# Designing a minibinder against a DUF5412 protein

The target was a DUF5412 domain-containing protein from Bacillales, possibly a single domain of it: MPEGEFFKQAISPNKTYTINFYKINGGATTDFSIRGELLNNKTQEKKNIYWEYGTDHVKASWIDDHTVVINSHKLDVRKDTYDWRRE

The starting design was a 64-residue minibinder: MSRAEMLRRLEGLAHRELYERGDYRLYRHVLPRIRRAVAVAPPNEANLREFAGEIREPAAIPLN

The predicted pose of the binder on its target:
Amino acid sequence: MPEGEFFKQAISPNKTYTINFYKINGGATTDFSIRGELLNNKTQEKKNIYWEYGTDHVKASWIDDHTVVINSHKLDVRKDTYDWRRE
Amino acid sequence: MSRAEMLRRLEGLAHRELYERGDYRLYRHVLPRIRRAVAVAPPNEANLREFAGEIREPAAIPLN
Repeated sequence: MPEGEFFKQAISPNKTYTINFYKINGGATTDFSIRGELLNNKTQEKKNIYWEYGTDHVKASWIDDHTVVINSHKLDVRKDTYDWRRE
Repeated sequence: MSRAEMLRRLEGLAHRELYERGDYRLYRHVLPRIRRAVAVAPPNEANLREFAGEIREPAAIPLN
């Protein structure tokens, strides 16, 4: 899986979770891709929860310690993911 | 290498890496861009490798 370039971080209100956002540049055949990786700060487990295409910007706002709104997508990070390819 | 051959190889790559894996949305976005890029770029191995790498990178992200 491509790593990408880290460019933004969002930490949950009680610091249980961190989301690291990575950008993959496009080229002649593709546009920007964004990958959001969730880190559970208690267990050190990591998983991807967010995939977006066609933008290099992220706005992330936590509602509580497990619920975040990323570019208008509301996710409970314990069970939800967003993948633009499925939409 | 001919321009037609470079196009065939890149379209084949996109079909195998995206369409056949069920990534129809990215395939639909990439295919016309392949055609445009091949129309203007010199048809050689370096450009083929560059465009192929651009396609493979997002294609490697697991489809949920």

The site included a target loop of small residues around A28 and T29, the aromatic residues W51, Y53 and W84, and the positively charged pair R85 and R86. The binder met it with its second and third helices, the loop leading into the second helix, and its tail. All structures and outcomes here came from computation, and none was measured in an experiment.

Candidate 1. Changing D to F at position 23 and F to Y at position 51 gave a predicted gain over the start. In the binder's loop, D23 had formed a salt bridge with target R85, whereas F23 lay against both R85 and R86, as a flat aromatic ring can do with arginines. Binder Y24 and R25 also gained backbone hydrogen bonds to the backbone of target R85. On the third helix, Y51 touched target A28 and T29 just as F51 had. Both substitutions were carried forward, their separate effects unknown.

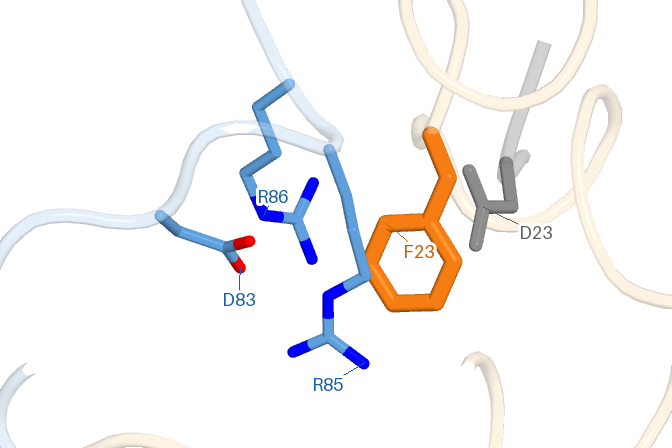
D to F at position 23 is shown with the old side chain in gray, the new one in orange, and target D83, R85 and R86 in blue. The close-ups each come from a single predicted structure, whose polar contacts are dashed; the text goes by what most predictions agree on, which may be fewer bonds.

Candidate 2. This candidate combined F to E at position 23, L to Q at 26, I to L at 34 and P to Y at 62, and ranked far worse than the running best. It could not be placed reliably on the target, so its contacts were unknown. Binder L26, on the second helix, had nestled among target W51, Y53, W84 and R85. A polar glutamine may have suited that largely aromatic patch poorly, though any of the substitutions could have contributed.

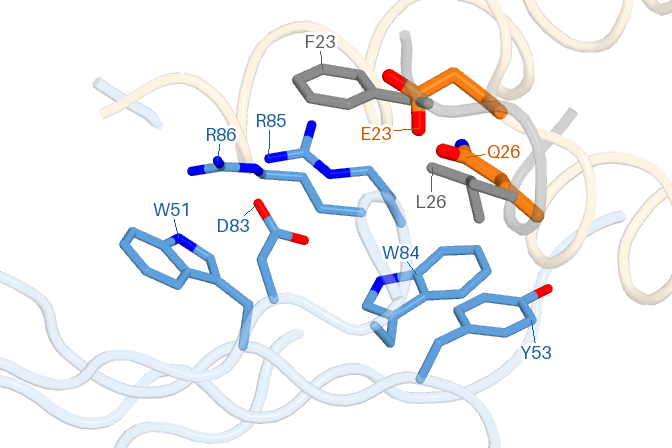
L to Q at position 26 and F to E at position 23 are shown with target W51, Y53, W84, R85 and R86.

Candidate 3. R to K at position 25 and L to I at position 26 were together predicted to be strongly deleterious. Binder K25 kept the salt bridge to target E87, but I26 no longer reached target W51 or Y53. The backbone hydrogen bonds from binder positions 24 through 26 to target R85 also disappeared. Isoleucine branches closer to the backbone than leucine does, and lysine lacks arginine's flat tip, so either change in shape could have disturbed the pairing.

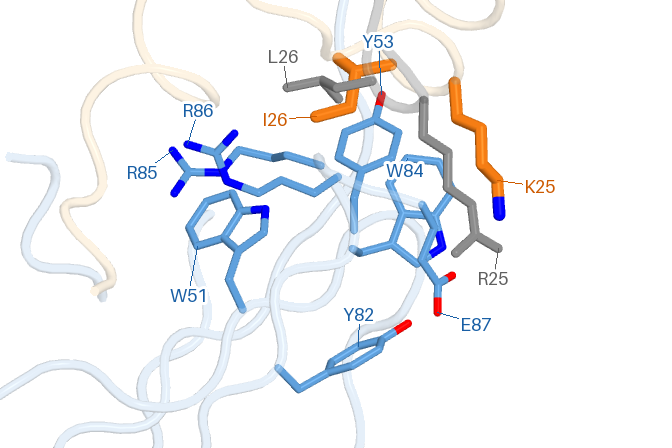
L to I at position 26 and R to K at position 25 are shown with target W51, Y53, W84, R85 and E87.

Candidate 4. With H to Y at position 29 and E to F at position 54, predicted affinity decreased. Binder Y29, on the second helix, added a hydrogen bond to target Y53. On the third helix, however, E54 had hydrogen-bonded to the backbone of target A28 and T29 and to the T29 side chain, and F54 made no lasting contact. Losing that polar anchor plausibly outweighed anything the tyrosine offered.

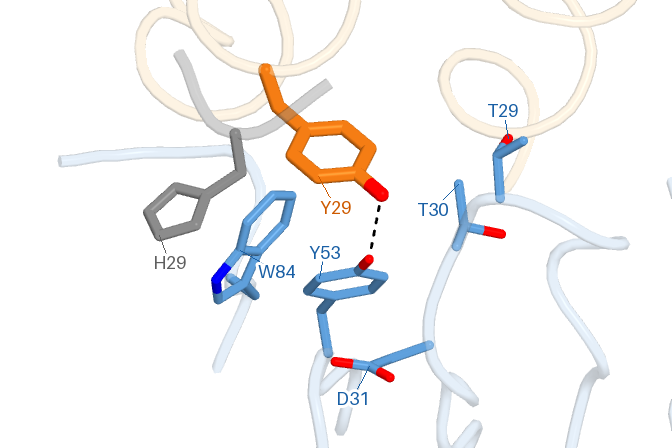
H to Y at position 29 is shown with target T29, T30, D31, Y53 and W84.

Candidate 5. L to F at position 18 and R to N at position 21, both on the first helix, ranked better and joined the running best. Position 18 had no steady contact with the target before or after, and position 21 kept its backbone hydrogen bond to target R86. These contacts did not explain the gain. The effect may have been indirect, since binder V30, A37 and I61 newly touched target T30, A28 and R35, respectively.

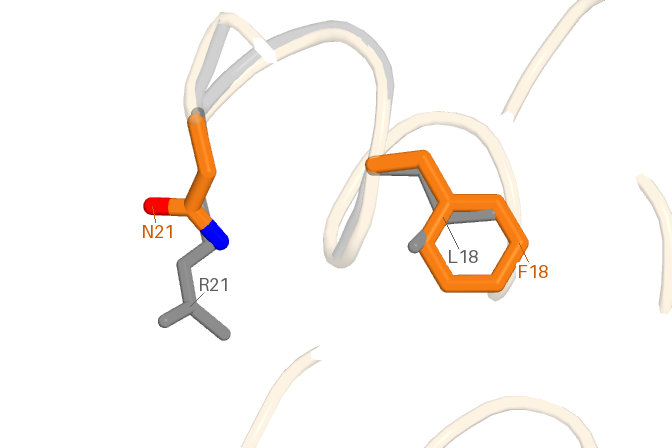
R to N at position 21 and L to F at position 18 are shown, with no target residue near enough to draw.

Candidate 6. Substituting F to P at position 23 and P to A at position 58 brought a large predicted loss, with no dependable model of the complex. Binder P58 had touched target W51, while F23 had rested on target R85 and R86. Proline at 23 removed the aromatic ring and restricted the backbone just ahead of the segment paired with target R85, a possible cause of the loss.

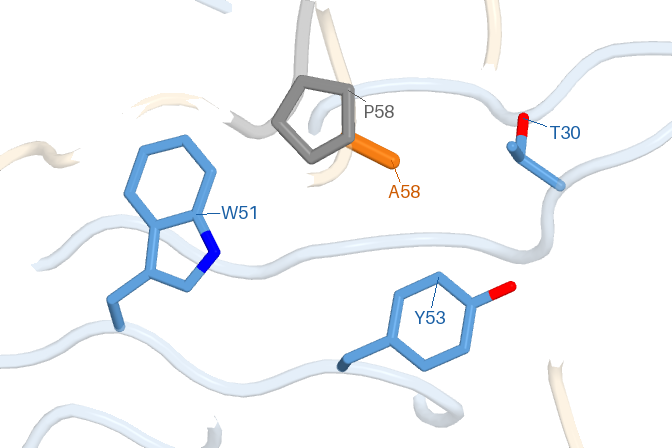
P to A at position 58 is shown with target T30, W51 and Y53.

Candidate 7. The substitutions were Y to K at position 24, E to A at 57, P to L at 58 and L to A at 63, and predicted affinity increased. On the third helix, L58 settled against target T30 and Y53 in place of proline's contacts with W51 and R85. Leucine also generally suits a helix better. Binder R33 gained a hydrogen bond to the backbone of target A28 and a contact with D31. The other new residues only grazed the target, although binder L63 had lain along target N48 through W51 and D83. All four were carried forward, with no way to credit one alone.

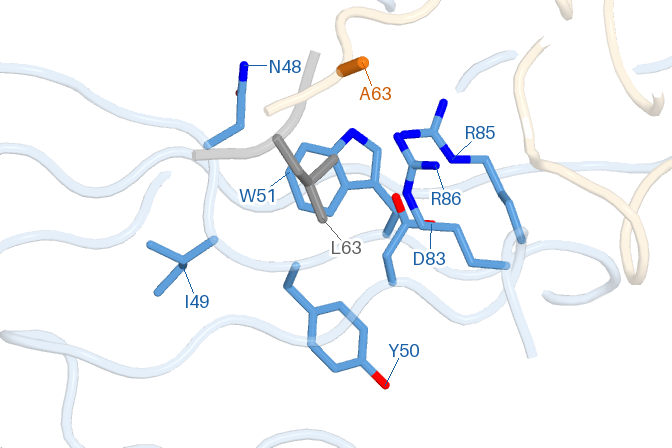
L to A at position 63 is shown with target N48 through W51, D83, R85 and R86.

Candidate 8. Pairing P to K at position 32 with A to L at position 63 ranked far worse. Position 32, on the second helix, had no steady target contact in either form. In the tail, L63 regained target N48, I49 and D83, but binder R25 and L26 lost their backbone bonds to target R85, and the salt bridge to target E87 broke. The bulkier tail or the altered helix may have shifted the binder away from that pairing.

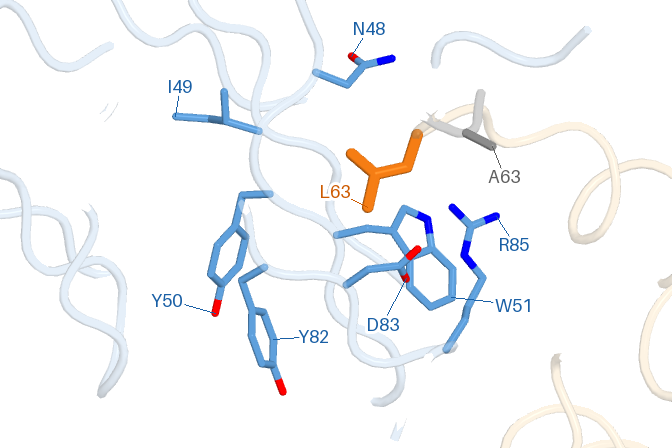
A to L at position 63 is shown with target N48 through W51, Y82, D83 and R85.

Candidate 9. R to A at position 33 and E to G at position 54 sharply decreased predicted affinity. Binder R33 had hydrogen-bonded to the backbone of target G27, A28 and T30, while binder E54 held A28 and T29 of the same loop. Their small replacements scarcely reached the target. Arginine can donate hydrogen bonds to exposed carbonyls, and glutamate can accept them from amides and hydroxyls, so removing both probably released the loop.

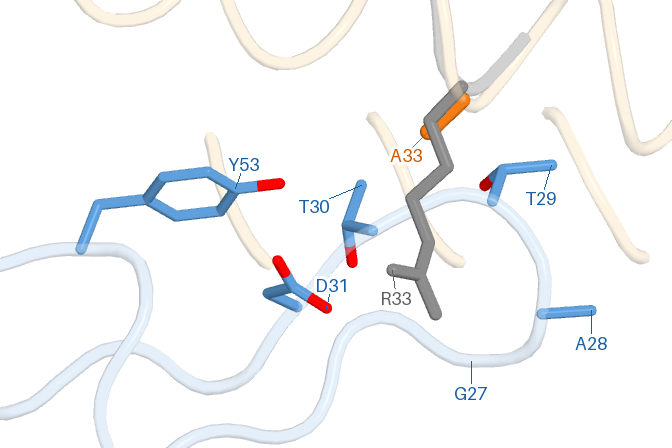
R to A at position 33 is shown with target G27 through D31 and Y53.

Candidate 10. F to L at position 23 and Y to L at position 51 produced a large predicted loss, and the binder's placement became uncertain. The old rings had covered target R85 and R86 at one end of the site and A28 and T29 at the other. Leucine is hydrophobic but offers no flat face, which suggested that ring shape mattered in at least one of these places.

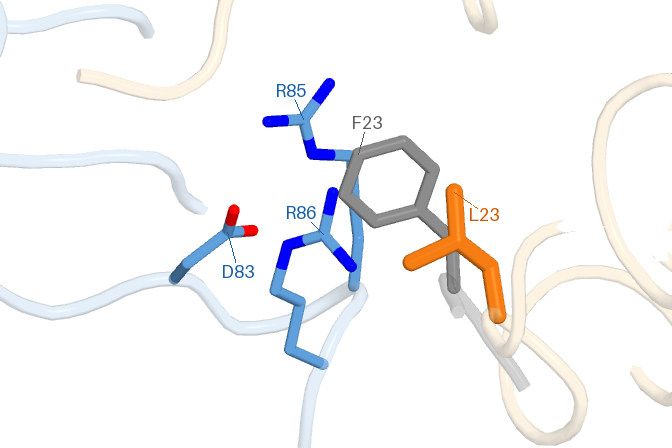
F to L at position 23 is shown with target D83, R85 and R86.

Candidate 11. A candidate carrying R to K at position 25 and E to L at position 54 ranked far worse. No trustworthy bound arrangement emerged, leaving only the old contacts as a guide. Binder R25 had lain against target W84 and paired with E87, and a leucine side chain could not reproduce the hydrogen bonds of binder E54. Both positions had featured in earlier losses, and either could have mattered here.

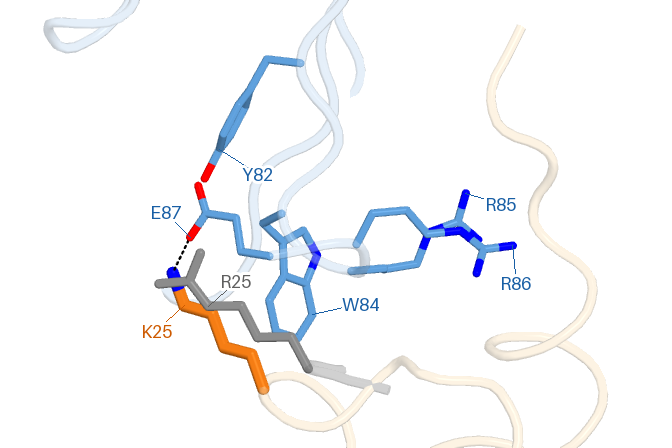
R to K at position 25 is shown with target Y82 and W84 through E87.

Candidate 12. L to I at position 58, together with A to L at position 63, was predicted to be deleterious. Binder I58 exchanged target Y53 for W51, and L63 again spread along target N48 through W51. Meanwhile, binder R33 lost its hydrogen bonds to the backbone of target G27 and A28. As in candidate 8, extra packing by the tail coincided with lost hydrogen bonds elsewhere, which may have been worth more.

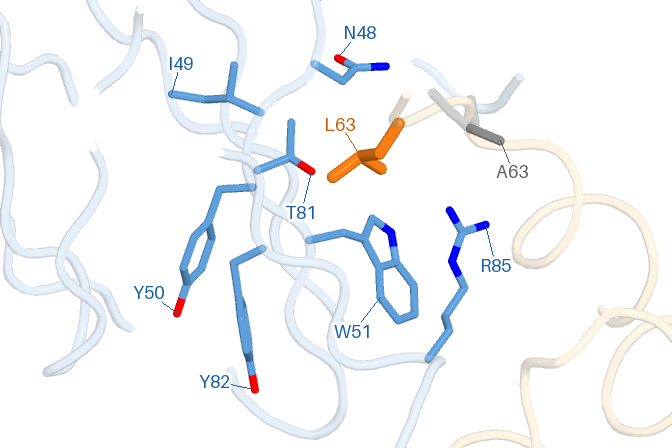
A to L at position 63 is shown with target N48 through W51, T81, Y82 and R85.

Candidate 13. R to K at position 36 and N to Q at position 64 were predicted to be beneficial, and both entered the running best. Position 36, on the second helix, stayed out of steady contact. At the binder's tip, Q64 made a backbone hydrogen bond to target N48, where N64 had leaned on target W51. Binder R33 also gained a salt bridge with target D31, and binder A63 a backbone hydrogen bond to target R85. The gain may have reflected a small resettling of the interface.

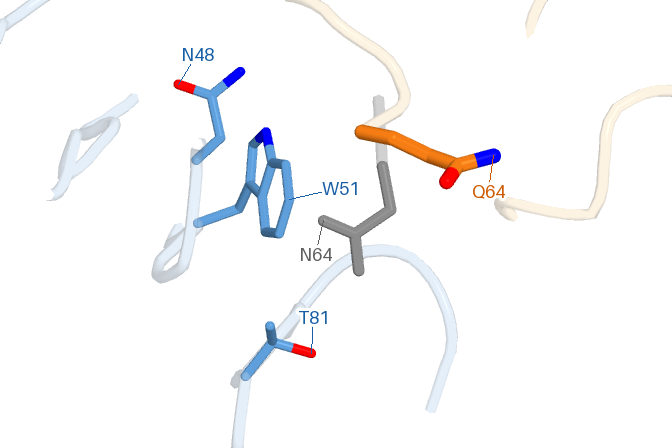
N to Q at position 64 is shown with target N48, W51 and T81.

Candidate 14. After F to Y at position 23 and K to D at position 24, predicted affinity decreased steeply. Neither new residue stayed in contact with the target. Binder R25 and L26 lost their backbone bonds to target R85, and R25 formed a salt bridge with target E52. The added hydroxyl or the charge reversal beside it apparently displaced this segment, so an aromatic ring at 23 did not by itself secure the fit.

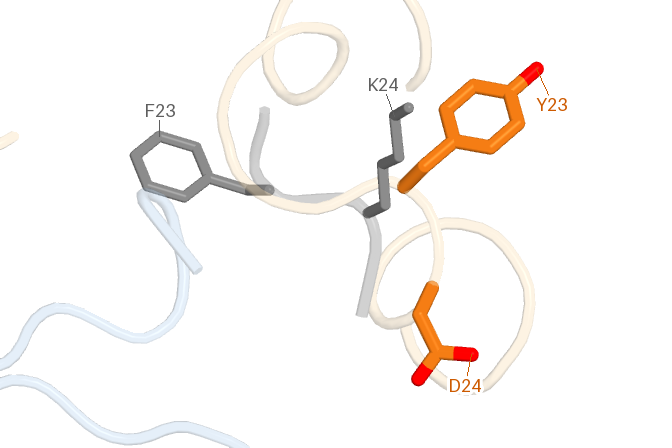
F to Y at position 23 and K to D at position 24 are shown with the old binder laid onto the new pose and no target residue near enough to draw.

Candidate 15. Y to F at position 51 and L to P at position 58 restored two starting residues and ranked far worse. Binder F51 still touched target A28 and T29, but P58 lost target Y53, as did binder V30. The backbone pairing of binder R25 and L26 with target R85 went too. Proline may have changed how the helices sat on the target, though a role for the missing tyrosine hydroxyl could not be excluded.

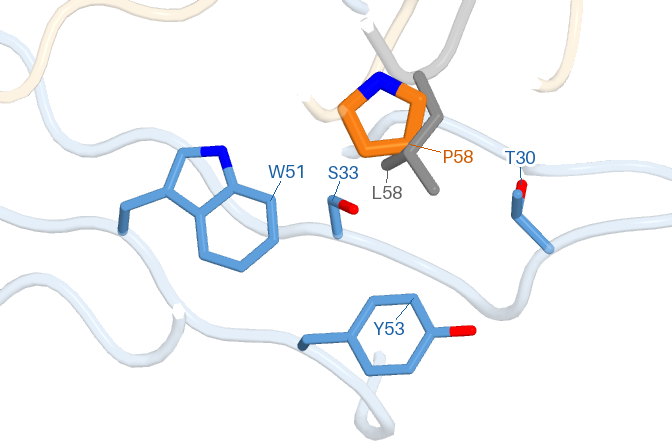
L to P at position 58 is shown with target T30, S33, W51 and Y53.

Candidate 16. E to Y at position 54 and I to V at position 55 led to a large predicted loss, and the complex could not be modelled with confidence. Binder I55 had only brushed target T29 and T30. The likelier cause was therefore the exchange of binder E54, with its hydrogen bonds to the target loop, for a bulky ring.

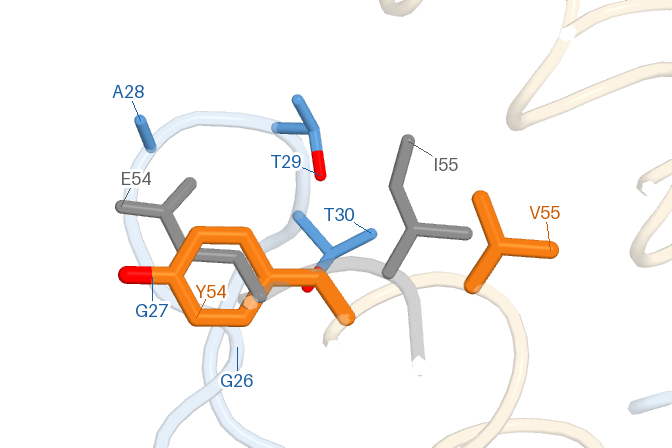
E to Y at position 54 and I to V at position 55 are shown with target G26 through T30.

The best design overall was candidate 13, which also carried the substitutions from candidates 1, 5 and 7. It ranked far better than the start, and its interface was predicted with confidence.

Its sequence was: MSRAEMLRRLEGLAHREFYENGFKRLYRHVLPRIRKAVAVAPPNEANLREYAGEIRALAAIPAQ

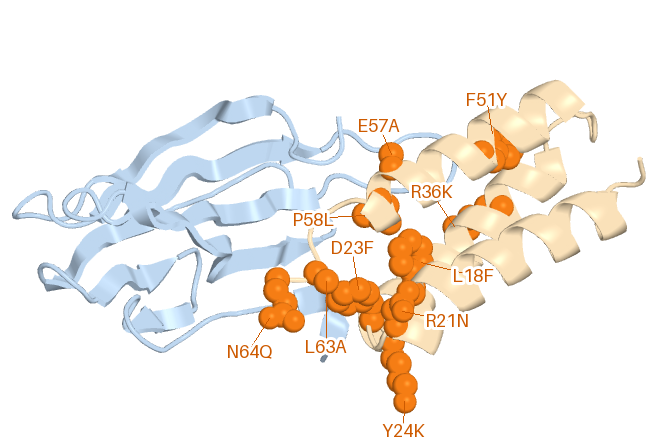
The whole final complex is shown with the target in pale blue, the binder in pale orange, and side chains that differ from the start as orange spheres.

Against this target, the predictions favored a binder that held both ends of the site. At one end, binder R25 and L26 paired backbone to backbone with target R85, R25 formed a salt bridge with target E87, and a phenylalanine at 23 covered target R85 and R86. At the other, an arginine at 33 and a glutamate at 54 hydrogen-bonded to the target loop from G27 to T30, with binder I34 and Y51 packed alongside. Between them, leucines at 26 and 58 joined binder H29 and V30 around target Y53.

Because substitutions always came in groups, the preferences at single positions remained inferences. The predictions favored a small alanine at 63, in a tail that bonded through its backbone, over a leucine with more packing. They disfavored every candidate that replaced binder F23, R25, L26, R33, E54 or L58, even with close relatives such as tyrosine at 23, lysine at 25 or isoleucine at 26 and 58. The trade to avoid was extra contact elsewhere at the cost of the hydrogen bonds to the target loop or those from binder positions 25 and 26 to target R85.